User: The target is a bacterial CBS domain-containing protein: MTRSVRSLLRRPVVAVESTATLADADAALRSDGLEAVAVVRDGRLVGLVTADDLVAARPSAATTLSIGEINGALATIPIQSIMRRDIATIAPDTPIAEAARLLRDGSGPLAVLEGGDLVGLVGTADLLPELEQPEPF
The starting design is an 81-residue minibinder: MKRKFENEEEYKKAYEEYKKEAYSLMRRIKKIAKKVARVSNKEKKAPSLSEEFKELVKKRRELYKELIEVLYDFIQLKENA

Predicted complex (target, then binder):
Amino acid sequence: MTRSVRSLLRRPVVAVESTATLADADAALRSDGLEAVAVVRDGRLVGLVTADDLVAARPSAATTLSIGEINGALATIPIQSIMRRDIATIAPDTPIAEAARLLRDGSGPLAVLEGGDLVGLVGTADLLPELEQPEPF
Amino acid sequence: MKRKFENEEEYKKAYEEYKKEAYSLMRRIKKIAKKVARVSNKEKKAPSLSEEFKELVKKRRELYKELIEVLYDFIQLKENA
């Protein structure tokens, strides 16, 4: 019996509205330790933002900006300007082994859709519970 | 990994080694995540702050790449048991 992605899902899905800013995404990623945050509009998945995306979009602090000025700039940048729109999706019934393969191949983080509704995100850390399953012997 | 082990003890040892490695990687990732948060919240401007932040995020990404390889191999081991 193969375990499915549904066993990895946690409540609730952490997402930001499509009207959000980079500051909102940054706060969400830090507060929950997430690899990514989903972007939604009218309850539907429209984008994805990772920590690497925020690094790439972050204004340079090399010479003139204080940390407060950098944080202020993040609050002015719309999430839609940097979010990924080509999102790998899977179903809750997807075997965990398949999700692991997709993540290993660089397709992640994976959005989990059920009937068009976003019901979860699966990143690498979400696979950790597999370490706690009983040994096969 | 799709090989069968010759005995239960060899399989169990591999199982524990993957598990140990995965938890070690995750601990290192969590430690870096705390450093990233601390660095991003400093009030001082500095070129070294920008470079430190970039290096920490890069290190975190590399650790996640190592972690998924270990977890993938672990899951394959379980599938072939």
Where does it sit?

Reply: Its two helices cover the target's Leu128 and Leu131, with the second also reaching Asp52, Val55, Arg104 and Thr124. The first meets the target's tail, which ends at Phe137. None of these binders has been made or tested; structures and binding effects alike are predictions.

User: Quick question: do K42Y and E69H make it bind better?

Reply: No, predicted binding stays about the same. His69, on helix 2, still touches the target's Arg104 without Glu69's salt bridge, so that charge pair seems dispensable. Tyr42, on helix 1, loses a faint contact. The start remains the running best.

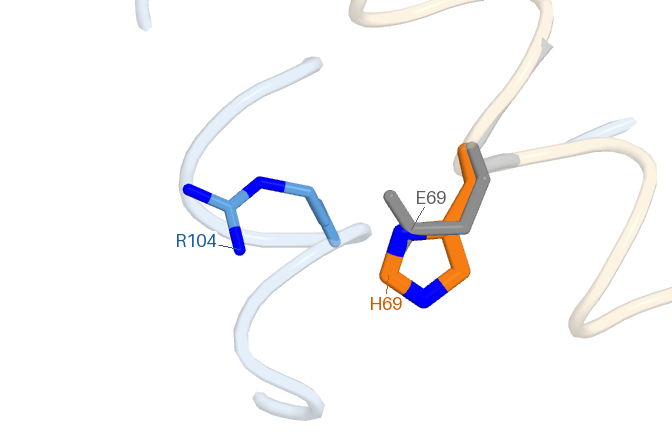
E69H beside the target's Arg104, with the old side chain gray, the new one orange and target residues blue. The close-ups each come from a single predicted structure, whose polar contacts are dashed; some don't hold up in repeat predictions, and the text doesn't count them.

User: Do M26K and S48F reduce binding?

Reply: No, they are predicted to increase it. In the binder's connecting loop, Ser48 has no steady partner, whereas Phe48 lies against the target's Ser60 and Ala61, plausibly burying more surface. Lys26, on helix 1, keeps the target's Leu128 but leaves Ala125. Either edit could be responsible, and both enter the running best.

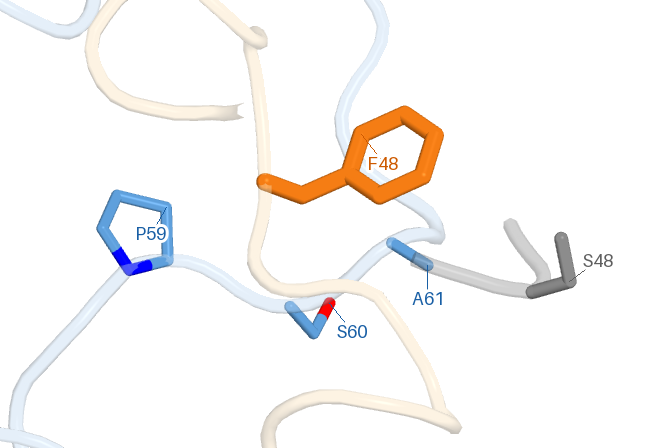
S48F near the target's Pro59, Ser60 and Ala61, with the old binder laid onto the new pose.

User: How does binding shift, if at all, with F48H and L71S?

Reply: It shifts sharply downward in the predictions. His48 loses the ring's contacts. On helix 2, Leu71 nestles among the target's Leu127, Leu128 and Leu131, while small, polar Ser71 reaches only Leu127. Both edits remove hydrophobic contact, so either could be costly, and neither is kept.

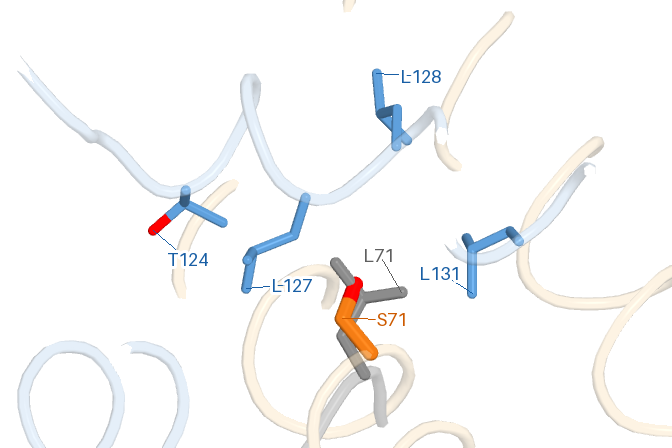
L71S among the target's Thr124, Leu127, Leu128 and Leu131.

User: Is binding better after R3M and Q76M, or not?

Reply: Not better; it is predicted to be essentially unchanged. Binder position 3 has no steady partner, and position 76 only grazes the target's Ala97 either way. Neither is adopted.

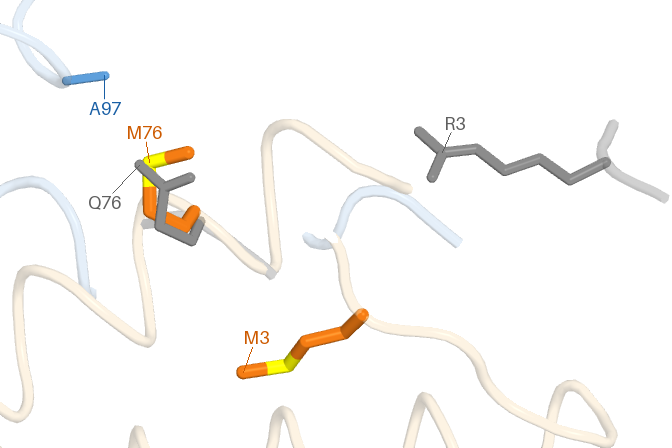
R3M and Q76M, with the target's Ala97 and the old binder laid onto the new pose.

User: Categorise F48P with K78R: affinity-enhancing, affinity-reducing or affinity-neutral.

Reply: Affinity-enhancing, as modelled. Arg78, late in helix 2, keeps lysine's salt bridge and backbone hydrogen bond with the target's Glu130. Its broader head also bonds to the Pro134 backbone and meets Gln133. Pro48 only brushes the target, but may stiffen the loop. The pose shifts, bringing binder Tyr18 onto the target's Glu135, Pro136 and Phe137. The credit can't be divided, and both edits join the running best.

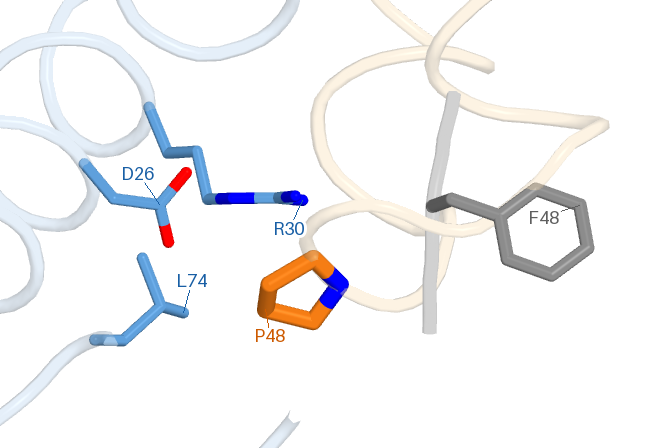
F48P near the target's Asp26, Arg30 and Leu74, with the old binder laid onto the new pose.

User: Do I29F and R78I make it bind better?

Reply: No, it is predicted to bind worse. Phe29, on helix 1, adds the target's Leu128 to its Leu131 contact. Ile78 touches Pro136, but its side chain cannot form arginine's hydrogen bonds or salt bridge. Those losses may outweigh the added packing, though the edits aren't separated. Both are dropped.

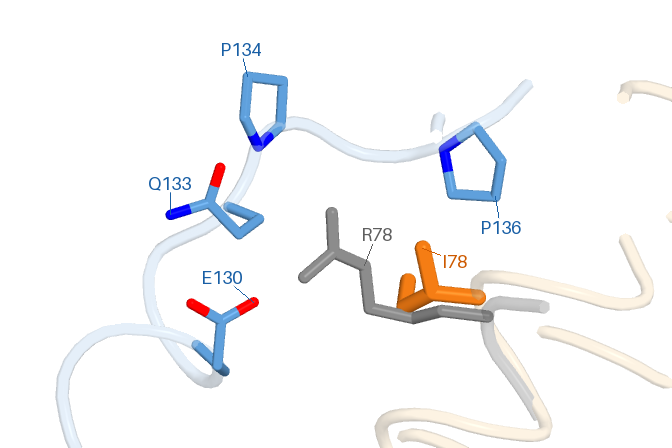
R78I near the target's Glu130, Gln133, Pro134 and Pro136.

User: Do E43A and L67H reduce binding?

Reply: No, predicted binding holds. Binder position 43, late in helix 1, bonds to the target's Arg30 through its backbone, which alanine preserves. His67, on helix 2, meets the target's Thr124 as leucine does. The running best stands.

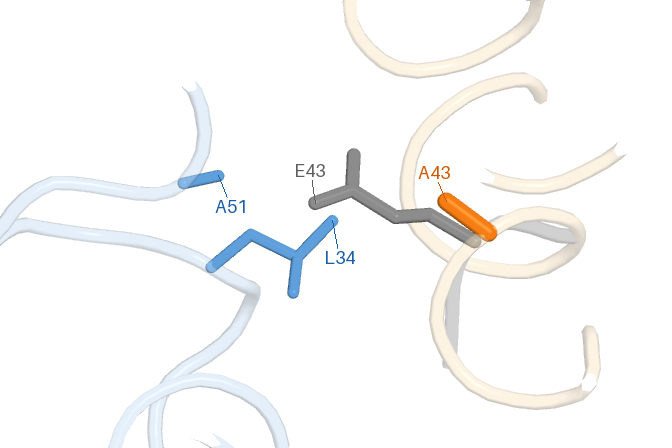
E43A near the target's Leu34 and Ala51.

User: How does binding shift with E69Y and Y72W?

Reply: It hardly shifts in the predictions. Tyr69 touches the target's Arg104 without the salt bridge. Trp72, also on helix 2, covers the same Ala100, Arg101 and Arg104 as tyrosine, so the larger ring finds no new partner. Neither is kept.

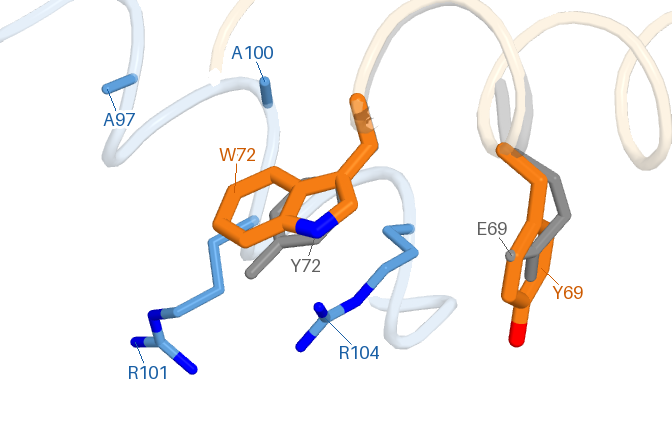
Y72W and E69Y beside the target's Ala97, Ala100, Arg101 and Arg104.

User: Is binding better after K44L and L49F?

Reply: Not better; the prediction is about level. Leu44, on helix 1, retains the target's Arg30 and adds Gly33. In the loop, Phe49 trades the target's Leu54 for Pro59 while keeping Arg58 and Leu74, apparently an even exchange. Neither carries forward.

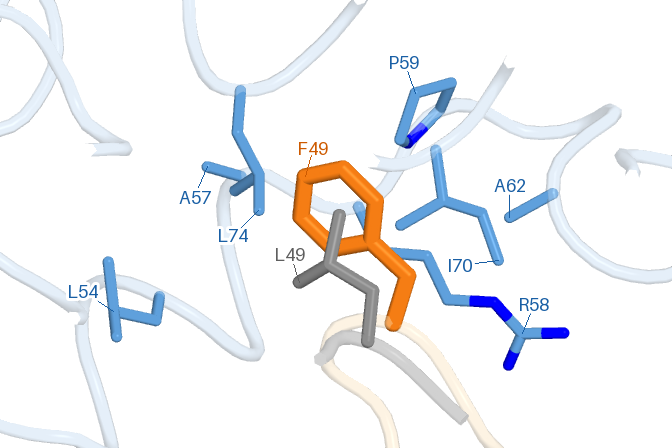
L49F among the target's Leu54, Arg58, Pro59 and Leu74.

User: How would you categorise K44R with L49M?

Reply: Affinity-neutral, by prediction. Arg44 adds a salt bridge with the target's Asp32, and flexible Met49 leaves Leu54 but reaches Ala57, Pro59 and Ile70. The contacts don't explain why these additions bring no gain. The running best stays.

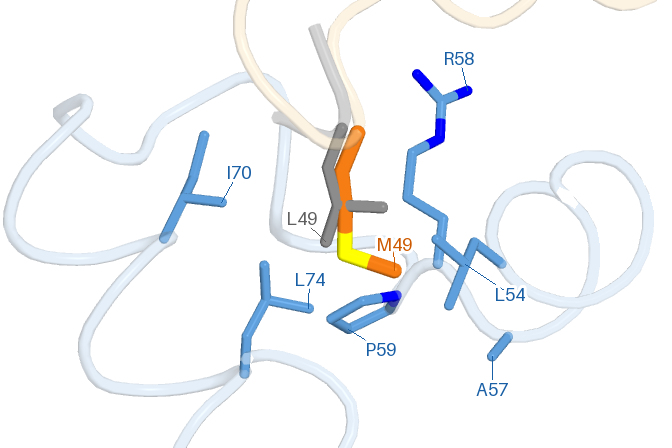
L49M among the target's Leu54, Ala57, Arg58, Pro59, Ile70 and Leu74.

User: Do R61F and L71N improve binding?

Reply: No, predicted binding is far worse. Phe61, on helix 2, touches the target's Ala51 and Asp52 but forfeits the salt bridge with Asp52. Asn71 bonds to the target's Thr124 backbone yet loses Leu128. As with serine, a polar group probably suits this leucine patch poorly, though the lost charge pair may also matter. Both are discarded.

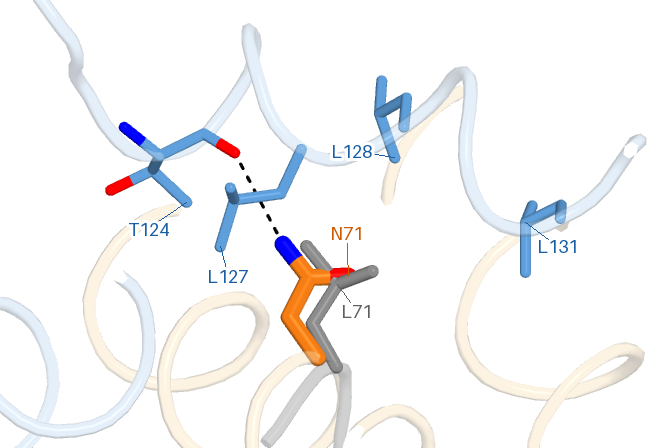
L71N among the target's Thr124, Leu127, Leu128 and Leu131.

User: Do M1P and F5Y reduce binding?

Reply: No, modelled binding holds. At the binder's N-terminus, position 1 has no steady partner, and Tyr5 meets the target's Phe137 as phenylalanine does. Neither is adopted.

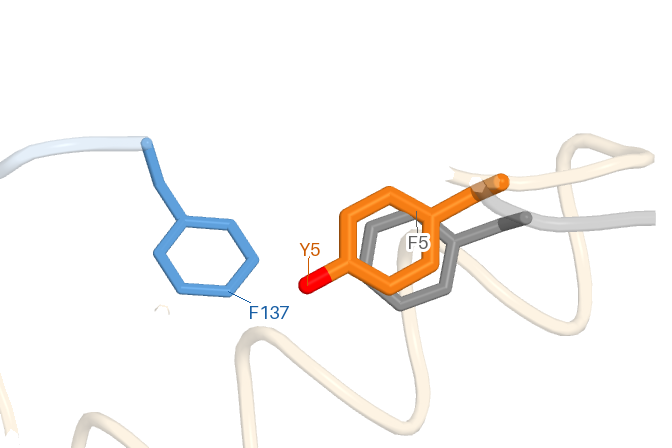
F5Y beside the target's Phe137.

User: Does binding shift with L49I and Q76I?

Reply: Not appreciably, as computed. Ile49 adds the target's Pro59 and Ile70 but loses the backbone bond to Arg58, while Ile76 still only skims Ala97. Position 49 appears to accept varied hydrophobic shapes. The running best is unchanged.

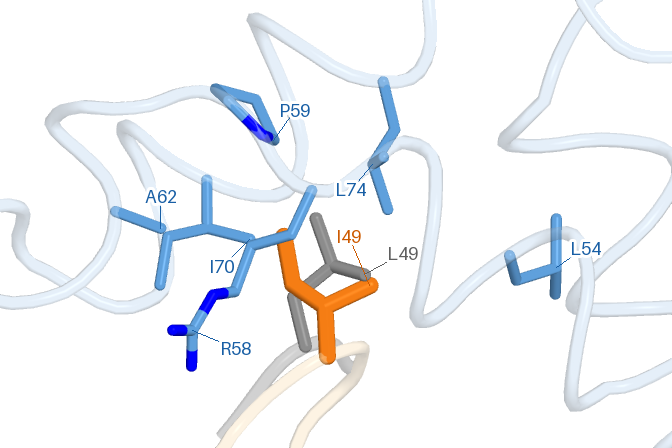
L49I among the target's Leu54, Arg58, Pro59, Ile70 and Leu74.

User: Is binding better after E43R and E51D, or not?

Reply: Not better; it is predicted to be similar. Arg43 keeps the backbone bond to the target's Arg30 and adds a bond to the Leu29 backbone. Asp51, early in helix 2, preserves the salt bridge with the target's Arg58 despite being shorter. Neither is kept.

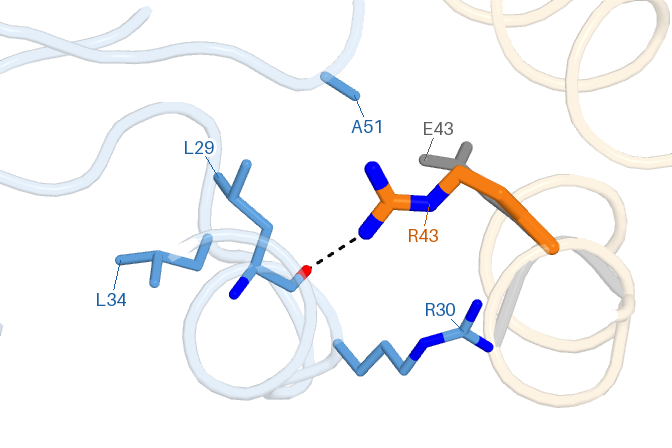
E43R near the target's Leu29, Arg30, Leu34 and Ala51.

User: Categorise S50T with F74T.

Reply: Strongly affinity-reducing, as predicted. The binder's loop position 50 makes only glancing contact either way. Thr74, on helix 2, still touches the target's Leu131, but the pose shifts and binder Tyr18 loses Glu135 and Pro136. Removing the large ring is the likelier cause, though it isn't isolated. Both are dropped.

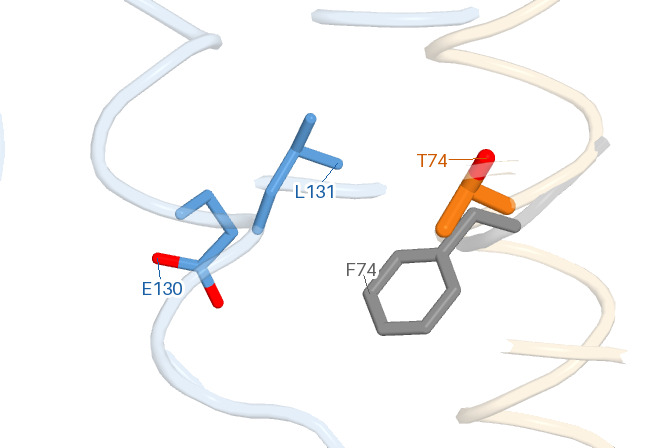
F74T beside the target's Glu130 and Leu131.

User: Do P48L and E51D make it bind better?

Reply: No, predicted binding is worse. Leu48 rests against the target's Asp26 and Arg58, Asp51 loses the salt bridge, and the pose shifts, taking binder Tyr18 off the target's tail. Since E51D is tolerated alongside E43R, suspicion falls on losing proline's hold on the loop's shape. Neither is kept.

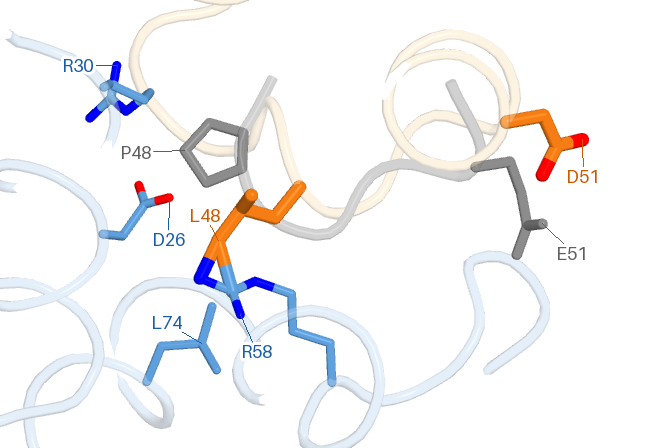
P48L and E51D near the target's Asp26, Arg30, Arg58 and Leu74.

User: Do Y18I and I68Q reduce binding?

Reply: Yes, greatly, in the predictions. Ile18, on helix 1, loses all of tyrosine's contacts with the target's tail. Gln68, on helix 2, hydrogen-bonds to the target's Thr124 but gives up Leu103 and Arg104, and the pose shifts. Either loss of packing could explain the fall. Both are discarded.

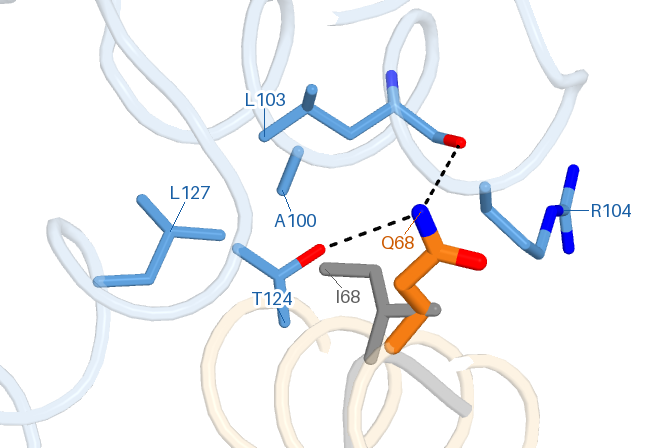
I68Q among the target's Ala100, Leu103, Arg104, Thr124 and Leu127.

User: How does binding shift with E51K and R78W?

Reply: It is predicted to stay about level. Lys51 loses the salt bridge with the target's Arg58. Trp78 gives up Glu130 but touches Pro136 and, unlike isoleucine, still bonds to the Pro134 backbone. That bond may matter more than the charge. The running best stands.

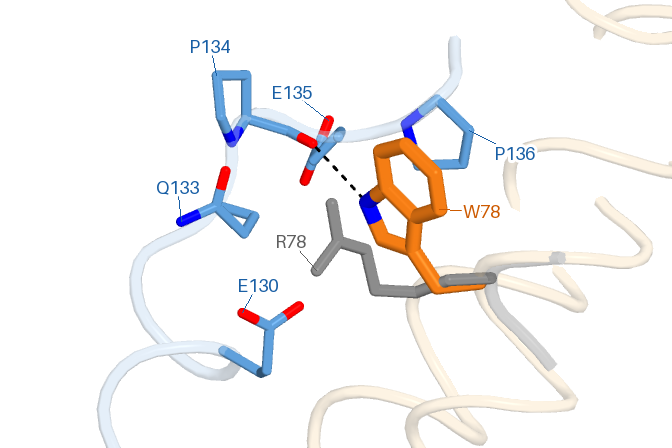
R78W near the target's Glu130, Gln133, Pro134, Glu135 and Pro136.

User: Is binding better after E43L and E69V?

Reply: Not better; predicted binding barely moves. Leu43 keeps the backbone bond to the target's Arg30, and Val69 scarcely reaches Arg104, again suggesting that neither glutamate is essential. Neither edit is adopted.

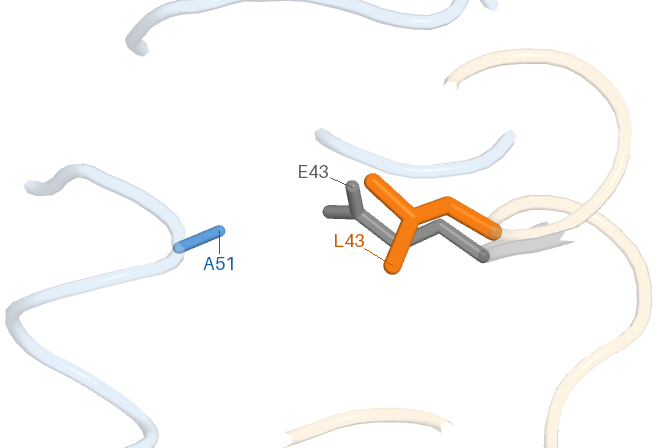
E43L near the target's Ala51.

User: Which candidate is best overall?

Reply: The one carrying M26K, S48P and K78R, predicted to bind far better than the start: MKRKFENEEEYKKAYEEYKKEAYSLKRRIKKIAKKVARVSNKEKKAPPLSEEFKELVKKRRELYKELIEVLYDFIQLRENA

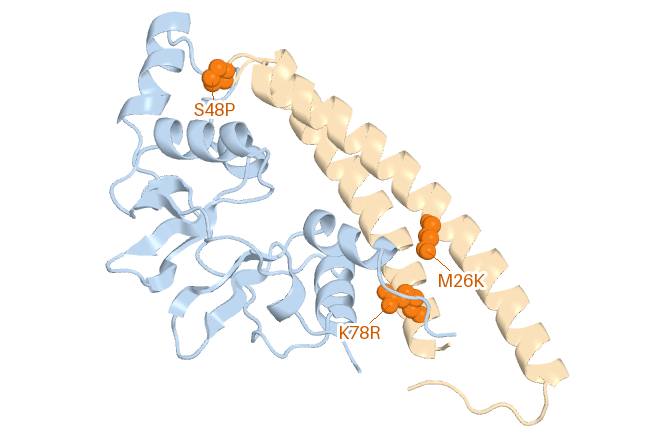
The final complex, with the target pale blue, the binder pale orange and side chains that differ from the start as orange spheres.

User: What does this target want from a binder?

Reply: The predictions favor a hydrophobic face on helix 2: Ile68 against the target's Leu103, Leu71 against Leu127 and Leu128, and Phe74 against Leu131. Around it, they favor aromatic Tyr18 on the target's tail, a hydrogen-bond donor at 78 reaching the Pro134 backbone, and proline in the loop at 48. Binder Arg61 and Lys26 pair with the target's Asp52 and Glu135 and are worth retaining. Because the edits come in pairs, each assignment is an inference.

Binder positions 43, 44 and 69 tolerate varied side chains, and 49 accepts several hydrophobic ones, without predicted gain. Avoid small or polar replacements at 68, 71 and 74, even ones that add a hydrogen bond, and edits that pull Tyr18 away from the target's tail.